The binder covers a largely helical surface on a DUF3802 domain-containing protein from Gammaproteobacteria. Tryptophan and tyrosine rings lie among acidic side chains and a lysine, with an arginine contributed by a loop.

Target sequence: MRQTSVADTLREYLSLLELLDDAYWESGTMEHKDMLYDILSILNQEVAEINKLKRDDHHYPYEVMTEGMRRIVPRLERLDEQREAVILRTQTLTDFRDIVSSVMAILEAQLNP

Starting minibinder sequence: GEKKELSLEELIKEFRKIFLEELKKRGIEDPEIFDAGKEAYKELKRKYPYDPMIMLRIMDFEVQKYVEELKNQ

Predicted structure:
């Protein structure tokens, strides 16, 4: 089963959004804040589109809805490579490692079916 | 929906109110200032139907201004 439901995908995206919000507030430079902001913007747009779906439709398989989200993987990979420099608090960094892996799996299923 | 829409000026004013209330609870040393900003941001994000990205930049700017004011005292 390679595709995740809309409901499960939304849960993962909201978790990542919360962690990246925390990372943004905790980051020490505008360069790191801008990197995080770019990813946050893409994720927020995708979540906004998902939230337009009827709740009864949340059990269906998720499909990427926005152009930004179709192109997010290189950005997430870059953040993941620099995670220890960008994400300063240990708890935030630990939670990021788990959630980013989950999100990348969802995206890989969409982009490499 | 049921959420009230505020002008940008009203939103900033509401942020400042919540931010200062959080600072009273926490203190004004790093990282407490940024944690107060984060909590004020999260509260407003829940209450109002604004684009969270616009809110994030504006609220971060307000916190940075406060930090600069403290440095100049």
């Amino acid at each position: 089963m390679r595709q995740t439901s809309v409901a499960d995908t939304l849960r993962e995206y909201l978790s990542l959004l919360e962690l990246l919000d925390d990372a943004y507030w905790e980051s020490g430079t505008m360069e790191h804040k801008d990197m995080l902001y770019d990813i946050l913007s893409i994720l927020n747009q995708e979540v906004a589109e998902i939230n337009k779906l009827k709740r009864d439709d949340h059990h269906y398989p998720y499909e990427v809805m926005t152009e930004g989200m179709r192109r997010i993987v290189p950005r997430l990979e870059r953040l993941d490579e620099q995670r220890e420099a960008v994400i300063l608090r240990t708890q935030t960094l630990t939670d990021f490692r788990d959630i980013v892996s989950s999100v990348m799996a969802i995206l890989e299923a969409q982009l490499n079916p | 929906g049921e959420k009230k829409e505020l002008s940008l000026e009203e939103l900033i004013k509401e942020f400042r109110k919540i931010f200062l209330e959080e600072l009273k609870k926490r203190g004004i040393e790093d990282p407490e200032i940024f944690d107060a900003g984060k909590e004020a941001y999260k509260e407003l994000k829940r209450k109002y139907p604004y684009d969270p990205m616009i809110m994030l930049r504006i609220m971060d700017f307000e916190v940075q201004k406060y930090v600069e004011e403290l440095k100049n005292q």

The binder's second helix faces target Asp21, Asp22, Trp25, Glu26 and Arg89, while its third meets Tyr24, Trp25 and the stretch from Lys33 to Asn44. All structures and all effects on binding are computed, not measured. Mutations are always in the binder, and each trial is compared with the current lead, initially the starting design.

## Trial 1

Lys38 to Tyr with Leu56 to Trp gives a far poorer predicted binder, which is discarded. Lys38 forms salt bridges with target Asp22 and Glu26, and Leu56 rests against target Tyr24 and Trp25. The variant cannot be placed reliably, so lost charge and added bulk are only possible explanations.

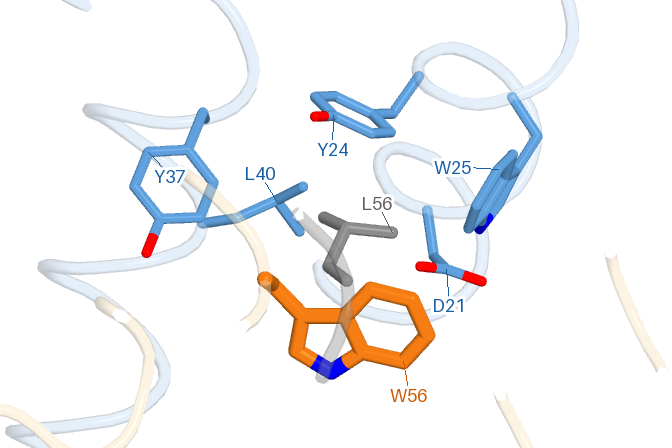
Leu56 to Trp near target Tyr24, Trp25 and Tyr37, with the old side chain gray, the new one orange and target residues blue. Only one of the repeated predictions is pictured each time, with dashes for its possible hydrogen bonds; the text follows the consensus of the predictions, so the two can differ.

## Trial 2

Met59 to Phe raises predicted affinity, and this design becomes the current lead. Both side chains lie against target Trp25 from the third helix, but a rigid aromatic ring may fit the indole better than flexible methionine. Binder Asp60 also gains packing against target Lys33.

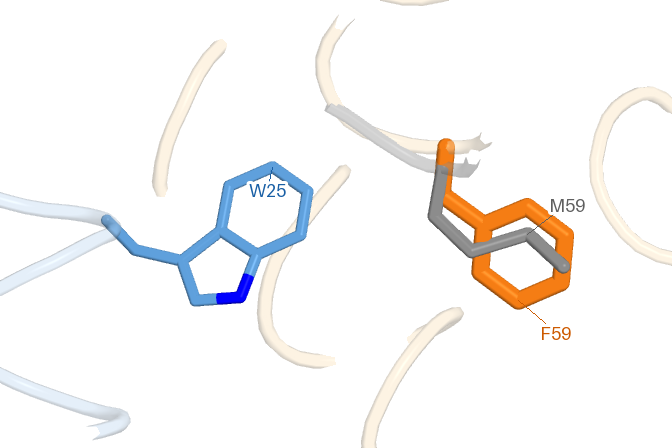
Met59 to Phe beside target Trp25.

## Trial 3

With Tyr41 to Phe, the design ranks lower and is set aside. The ring still meets target Trp25, but the hydrogen bond and packing with target Asp21 disappear. Since only the hydroxyl is removed, that group probably helps seat this part of the second helix.

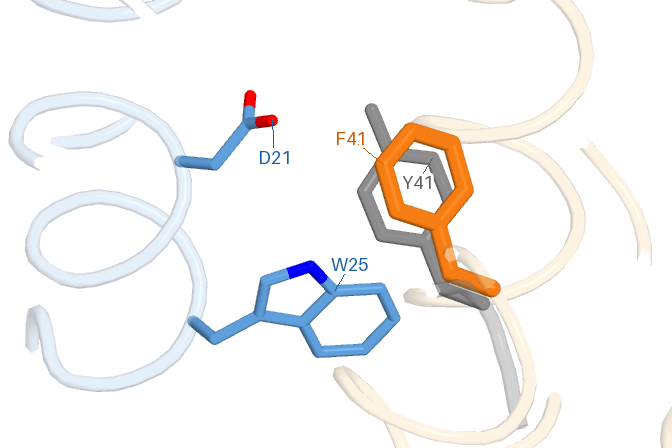
Tyr41 to Phe beside target Asp21 and Trp25.

## Trial 4

Gly37 to Tyr, Tyr41 to Arg and Val63 to Phe together make predicted affinity far lower, and the lead stands. All three original residues border target Trp25, Gly37 only marginally. Larger side chains might crowd it, but no dependable binding arrangement emerges to test that idea.

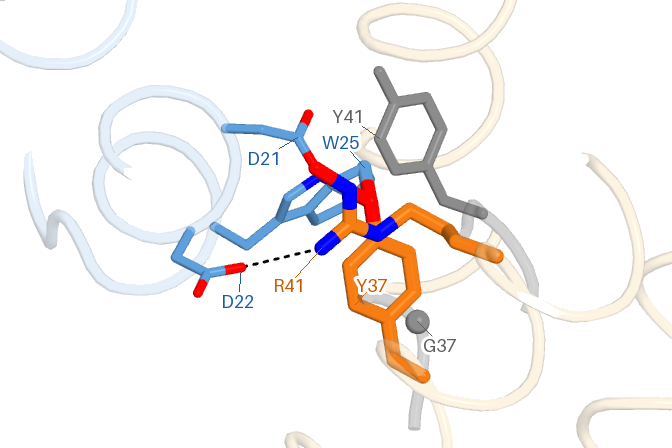
Tyr41 to Arg and Gly37 to Tyr near target Asp21, Asp22 and Trp25.

## Trial 5

Combining Tyr41 to Phe, Phe59 to Ile and Gln64 to His ranks far lower, and none is kept. The variant's position on the target is uncertain. It repeats the unfavorable hydroxyl loss and removes a ring from beside target Trp25, whereas Gln64 only grazes target Lys33 in the lead.

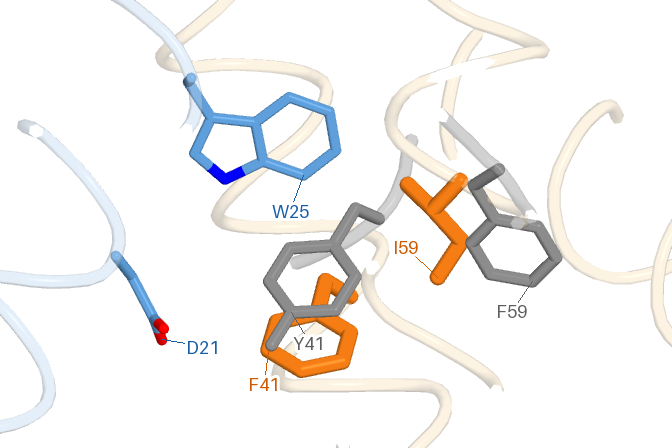
Tyr41 to Phe and Phe59 to Ile near target Asp21 and Trp25.

## Trial 6

Arg57 to Glu yields a poorer predicted binder and is dropped. From the third helix, arginine hydrogen-bonds to target Tyr24, pairs with Asp34 and lies along Tyr37. Glutamate hardly reaches the tyrosines and presumably repels the aspartate. Binder Met53, Leu56 and Asp60 also lose contacts, suggesting that Arg57 supports its neighbors.

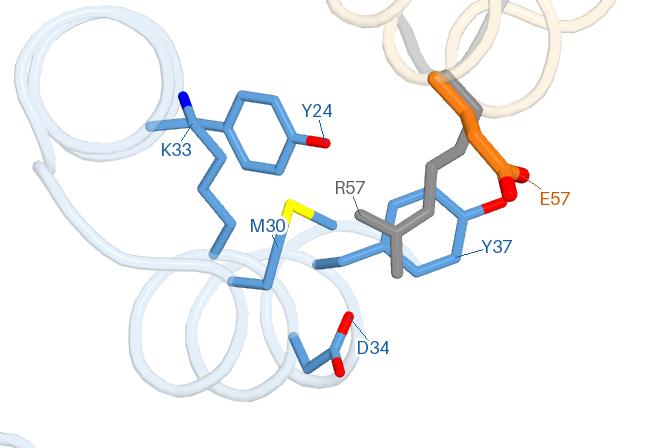
Arg57 to Glu near target Tyr24, Asp34 and Tyr37.

## Trial 7

Predicted affinity is lower for Ile54 to Thr with Asp60 to Gly, so the lead is unchanged. Position 54 only skims target Tyr37 either way. Glycine gives up the hydrogen bond to target Tyr24 and the salt bridge to Lys33, and may weaken the helix. Binder Lys38 loses contacts too, and new ones from binder Phe34 and Leu56 apparently fail to compensate.

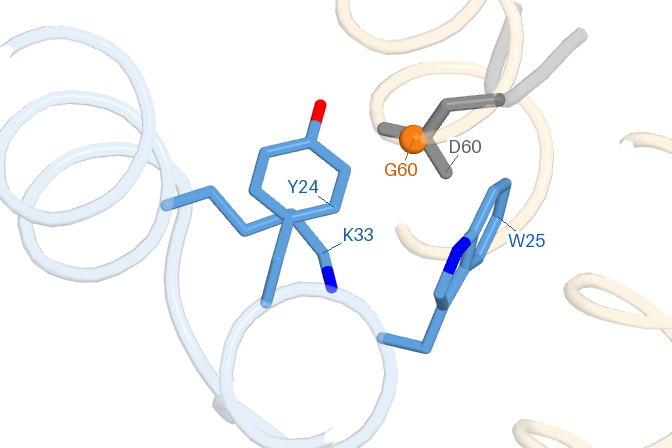
Asp60 to Gly near target Tyr24, Trp25 and Lys33.

## Trial 8

Arg57 to Trp ranks far lower and is not retained. Tryptophan finds no stable contact in place of arginine's links to target Tyr24, Asp34 and Tyr37, although binder Lys42 gains a salt bridge to target Glu18. The site seems to need a slender cationic donor more than a large ring.

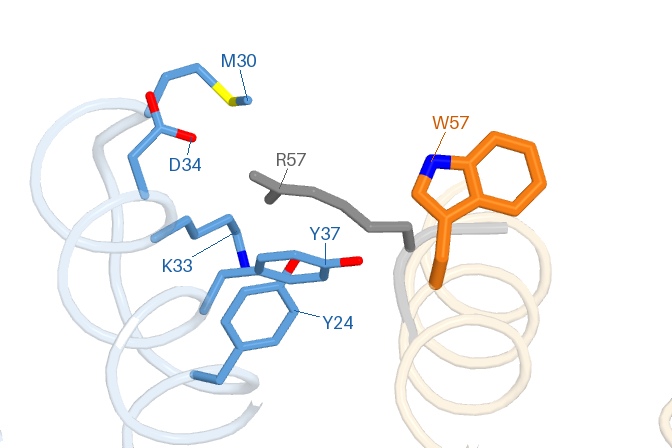
Arg57 to Trp near target Tyr24, Asp34 and Tyr37.

## Trial 9

Lys45 to Phe plus Asp60 to Glu is a far poorer predicted binder, leaving the lead in place. Phe45 forfeits the salt bridge to target Asp21, and binder Tyr41 loses that residue too. Glu60 still pairs with target Lys33, but neither it nor binder Arg57 hydrogen-bonds to target Tyr24. Either mutation could be responsible for the drop.

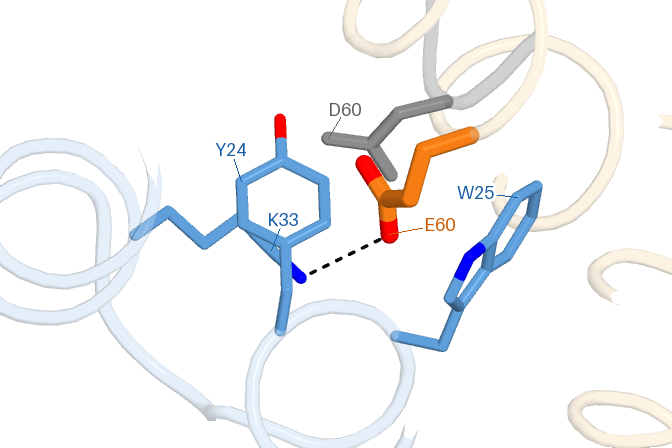
Asp60 to Glu near target Tyr24, Trp25 and Lys33.

## Trial 10

Pro31 to Glu, Tyr41 to Trp and Arg57 to Leu jointly lower predicted affinity and are not adopted. Glu31 adds a salt bridge to target Arg89. However, Trp41 and Leu57 keep only packing, losing the polar links to target Asp21, Tyr24 and Asp34. Binder Lys38 and Lys42 also lose salt bridges, and Phe59 leaves target Trp25, so the losses plausibly outweigh the gain.

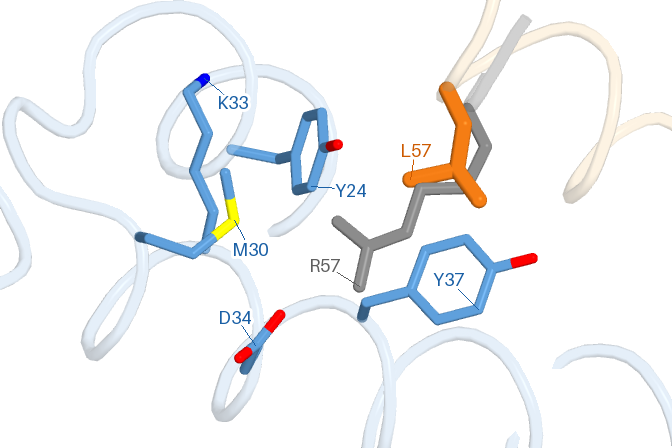
Arg57 to Leu near target Tyr24, Asp34 and Tyr37.

## Trial 11

Ile18 to Val with Leu44 to Ile ranks higher and becomes the current lead. These positions, in the first and second helices, make no lasting target contact before or after. The interface does not explain the result, though altered packing within the binder might.

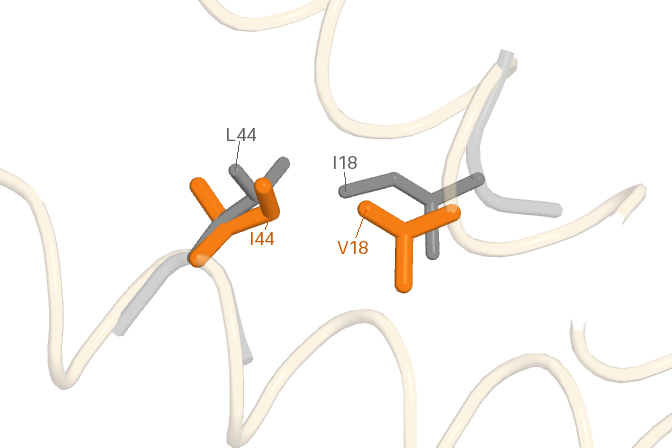
Ile18 to Val and Leu44 to Ile, with no target residue close enough to draw.

## Trial 12

Predicted affinity is far lower with Lys42 to His and Val63 to Trp, and both are rejected. Histidine, shorter and mostly uncharged, trades salt bridges to target Glu18 and Asp22 for packing on Asp21. Trp63 still touches target Trp25, but its bulk may shift the third helix, where Met53 loses target Asn44 and Asp60 loses its hydrogen bond to target Tyr24.

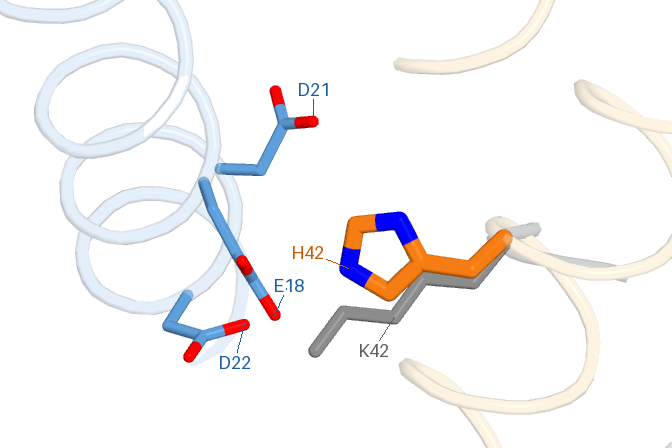
Lys42 to His near target Glu18, Asp21 and Asp22.

## Trial 13

Pro31 to Glu alone gives a better predicted binder, which takes over as the current lead. Proline scarcely touches target Arg89, whereas glutamate forms a salt bridge with it from the second helix. This suggests that the accompanying mutations caused the decline in trial 10.

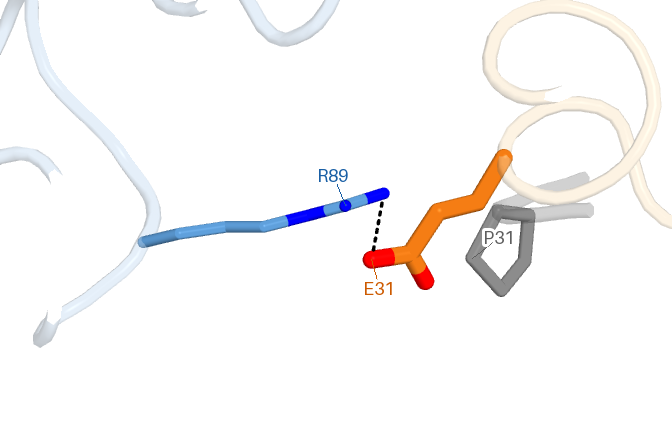
Pro31 to Glu beside target Arg89.

## Trial 14

A design carrying Glu31 to Asp, Met53 to Tyr and Gln64 to Trp ranks far lower and goes no further. The shorter aspartate loses the salt bridge to target Arg89. Tyr53 keeps the backbone hydrogen bond to target Tyr37 and most packing, but misses target Leu40, which flexible methionine reaches. Trp64 makes no persistent contact. The individual costs cannot be separated.

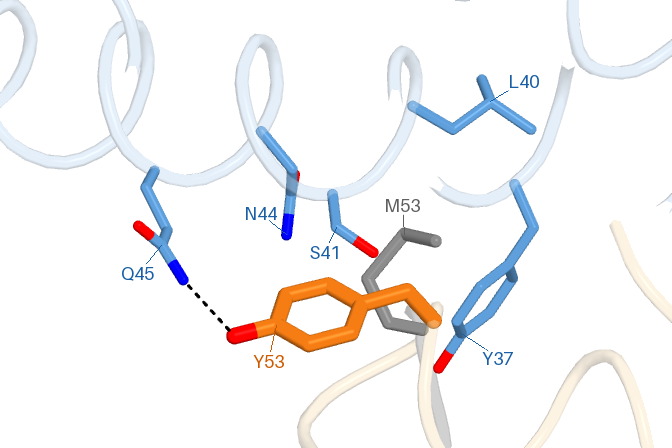
Met53 to Tyr near target Tyr37, Leu40, Ser41 and Asn44.

## Trial 15

With Glu31 to Arg, Phe34 to Trp and Pro49 to Asn, predicted affinity is higher, and all three enter the current lead. Arg31 replaces the salt bridge to target Arg89 with packing, despite their like charges; guanidinium groups can stack, which may soften the penalty. Trp34 offers target Trp25 a broader ring than phenylalanine, while loop position 49 stays off the interface. No single mutation can be credited.

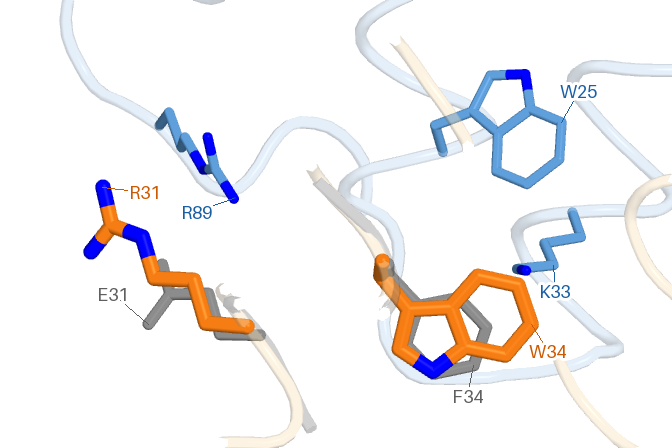
Glu31 to Arg and Phe34 to Trp near target Trp25, Lys33 and Arg89.

## Trial 16

Arg31 to Ser, Lys45 to Ile and Asp60 to Gln make a far poorer predicted binder, and the lead holds. Serine hardly reaches target Arg89, and isoleucine abandons target Asp21. Gln60 packs against target Tyr24 and Met30 but lacks aspartate's hydrogen bond and its salt bridge to target Lys33. Weakening several sites at once probably outweighs a new contact between binder Trp34 and target Lys33.

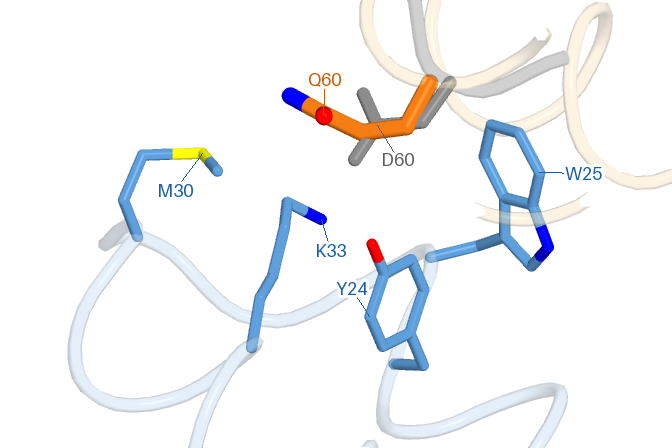
Asp60 to Gln near target Tyr24, Met30 and Lys33.

## Trial 17

Tyr41 to Arg on its own ranks far lower and is not carried forward. In this lead, tyrosine packs against target Asp21 and Trp25 without the earlier hydrogen bond. Arginine keeps the Trp25 contact and pairs with Asp21, but binder Lys45 loses that same partner, and binder Pro52 loses target Asn44. The new salt bridge thus appears merely to displace another, at the cost of a ring.

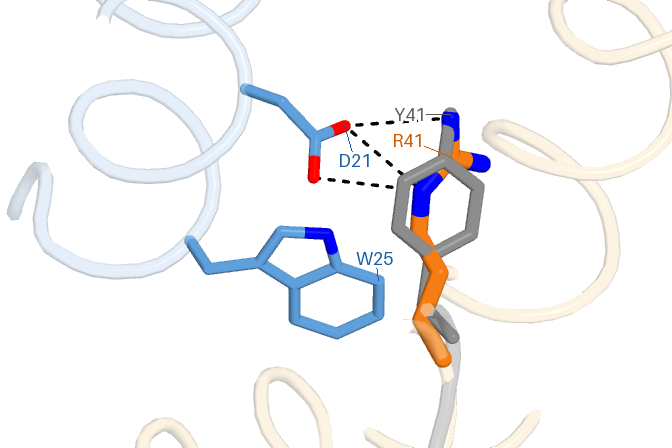
Tyr41 to Arg beside target Asp21 and Trp25.

## Trial 18

Lys38 to Arg, Lys45 to Arg and Arg57 to Thr leave predicted affinity far lower, and none is adopted. The new arginines preserve the salt bridges to target Glu26 and Asp21, although Arg38 no longer packs on Asp22. Thr57 loses target Tyr24 and Asp34 and only brushes Tyr37, while binder Met53 and Leu56 shed contacts. Earlier results make position 57 the likeliest cause.

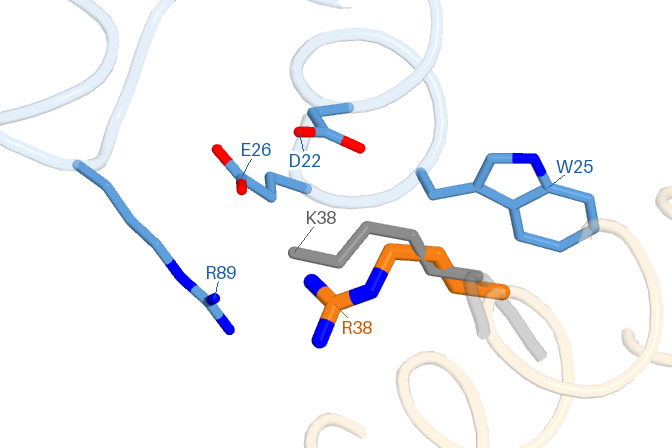
Lys38 to Arg near target Asp22, Trp25, Glu26 and Arg89.

## What the predictions favor

The best design is the lead from trial 15, which ranks far higher than the start and has a confidently modelled interface. It carries Val18, Arg31, Trp34, Ile44, Asn49 and Phe59.

Final sequence: GEKKELSLEELIKEFRKVFLEELKKRGIEDREIWDAGKEAYKEIKRKYNYDPMIMLRIFDFEVQKYVEELKNQ

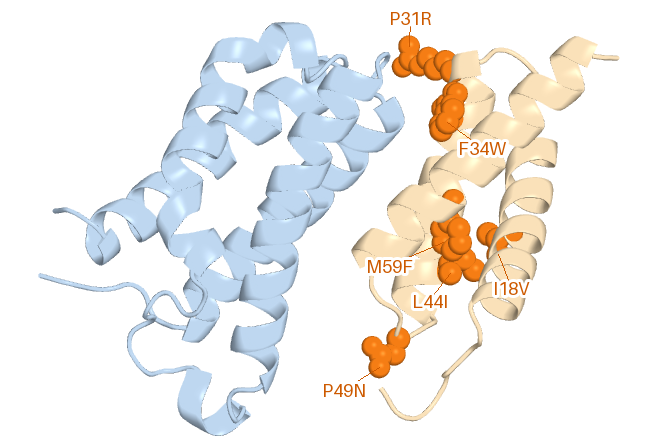
The final complex, with the target pale blue, the binder pale orange and side chains that differ from the start as orange spheres.

The predictions favor surrounding target Trp25 with rings at binder positions 34, 41 and 59 and aliphatic side chains at 56 and 63. Phenylalanine improves on methionine at 59, and tyrosine outranks phenylalanine and arginine at 41. Binder Met53 extends the packing to target Tyr37, Leu40, Ser41 and Asn44.

Around this core, they favor lysines at binder positions 38, 42 and 45 facing target Glu26, Asp22 and Asp21. Binder Arg57 and Asp60 both hydrogen-bond to target Tyr24 and pair with target Asp34 and Lys33, respectively. Near target Arg89, which pairs with binder Asp35, higher-ranking designs have a long side chain at position 31, of either charge.

The clearest things to avoid are replacing binder Arg57 or Tyr41, each costly even alone. Designs that alter Asp60, remove the lysines' charges or put large rings at 53, 56 or 63 also rank lower, although those mutations appear only in combination.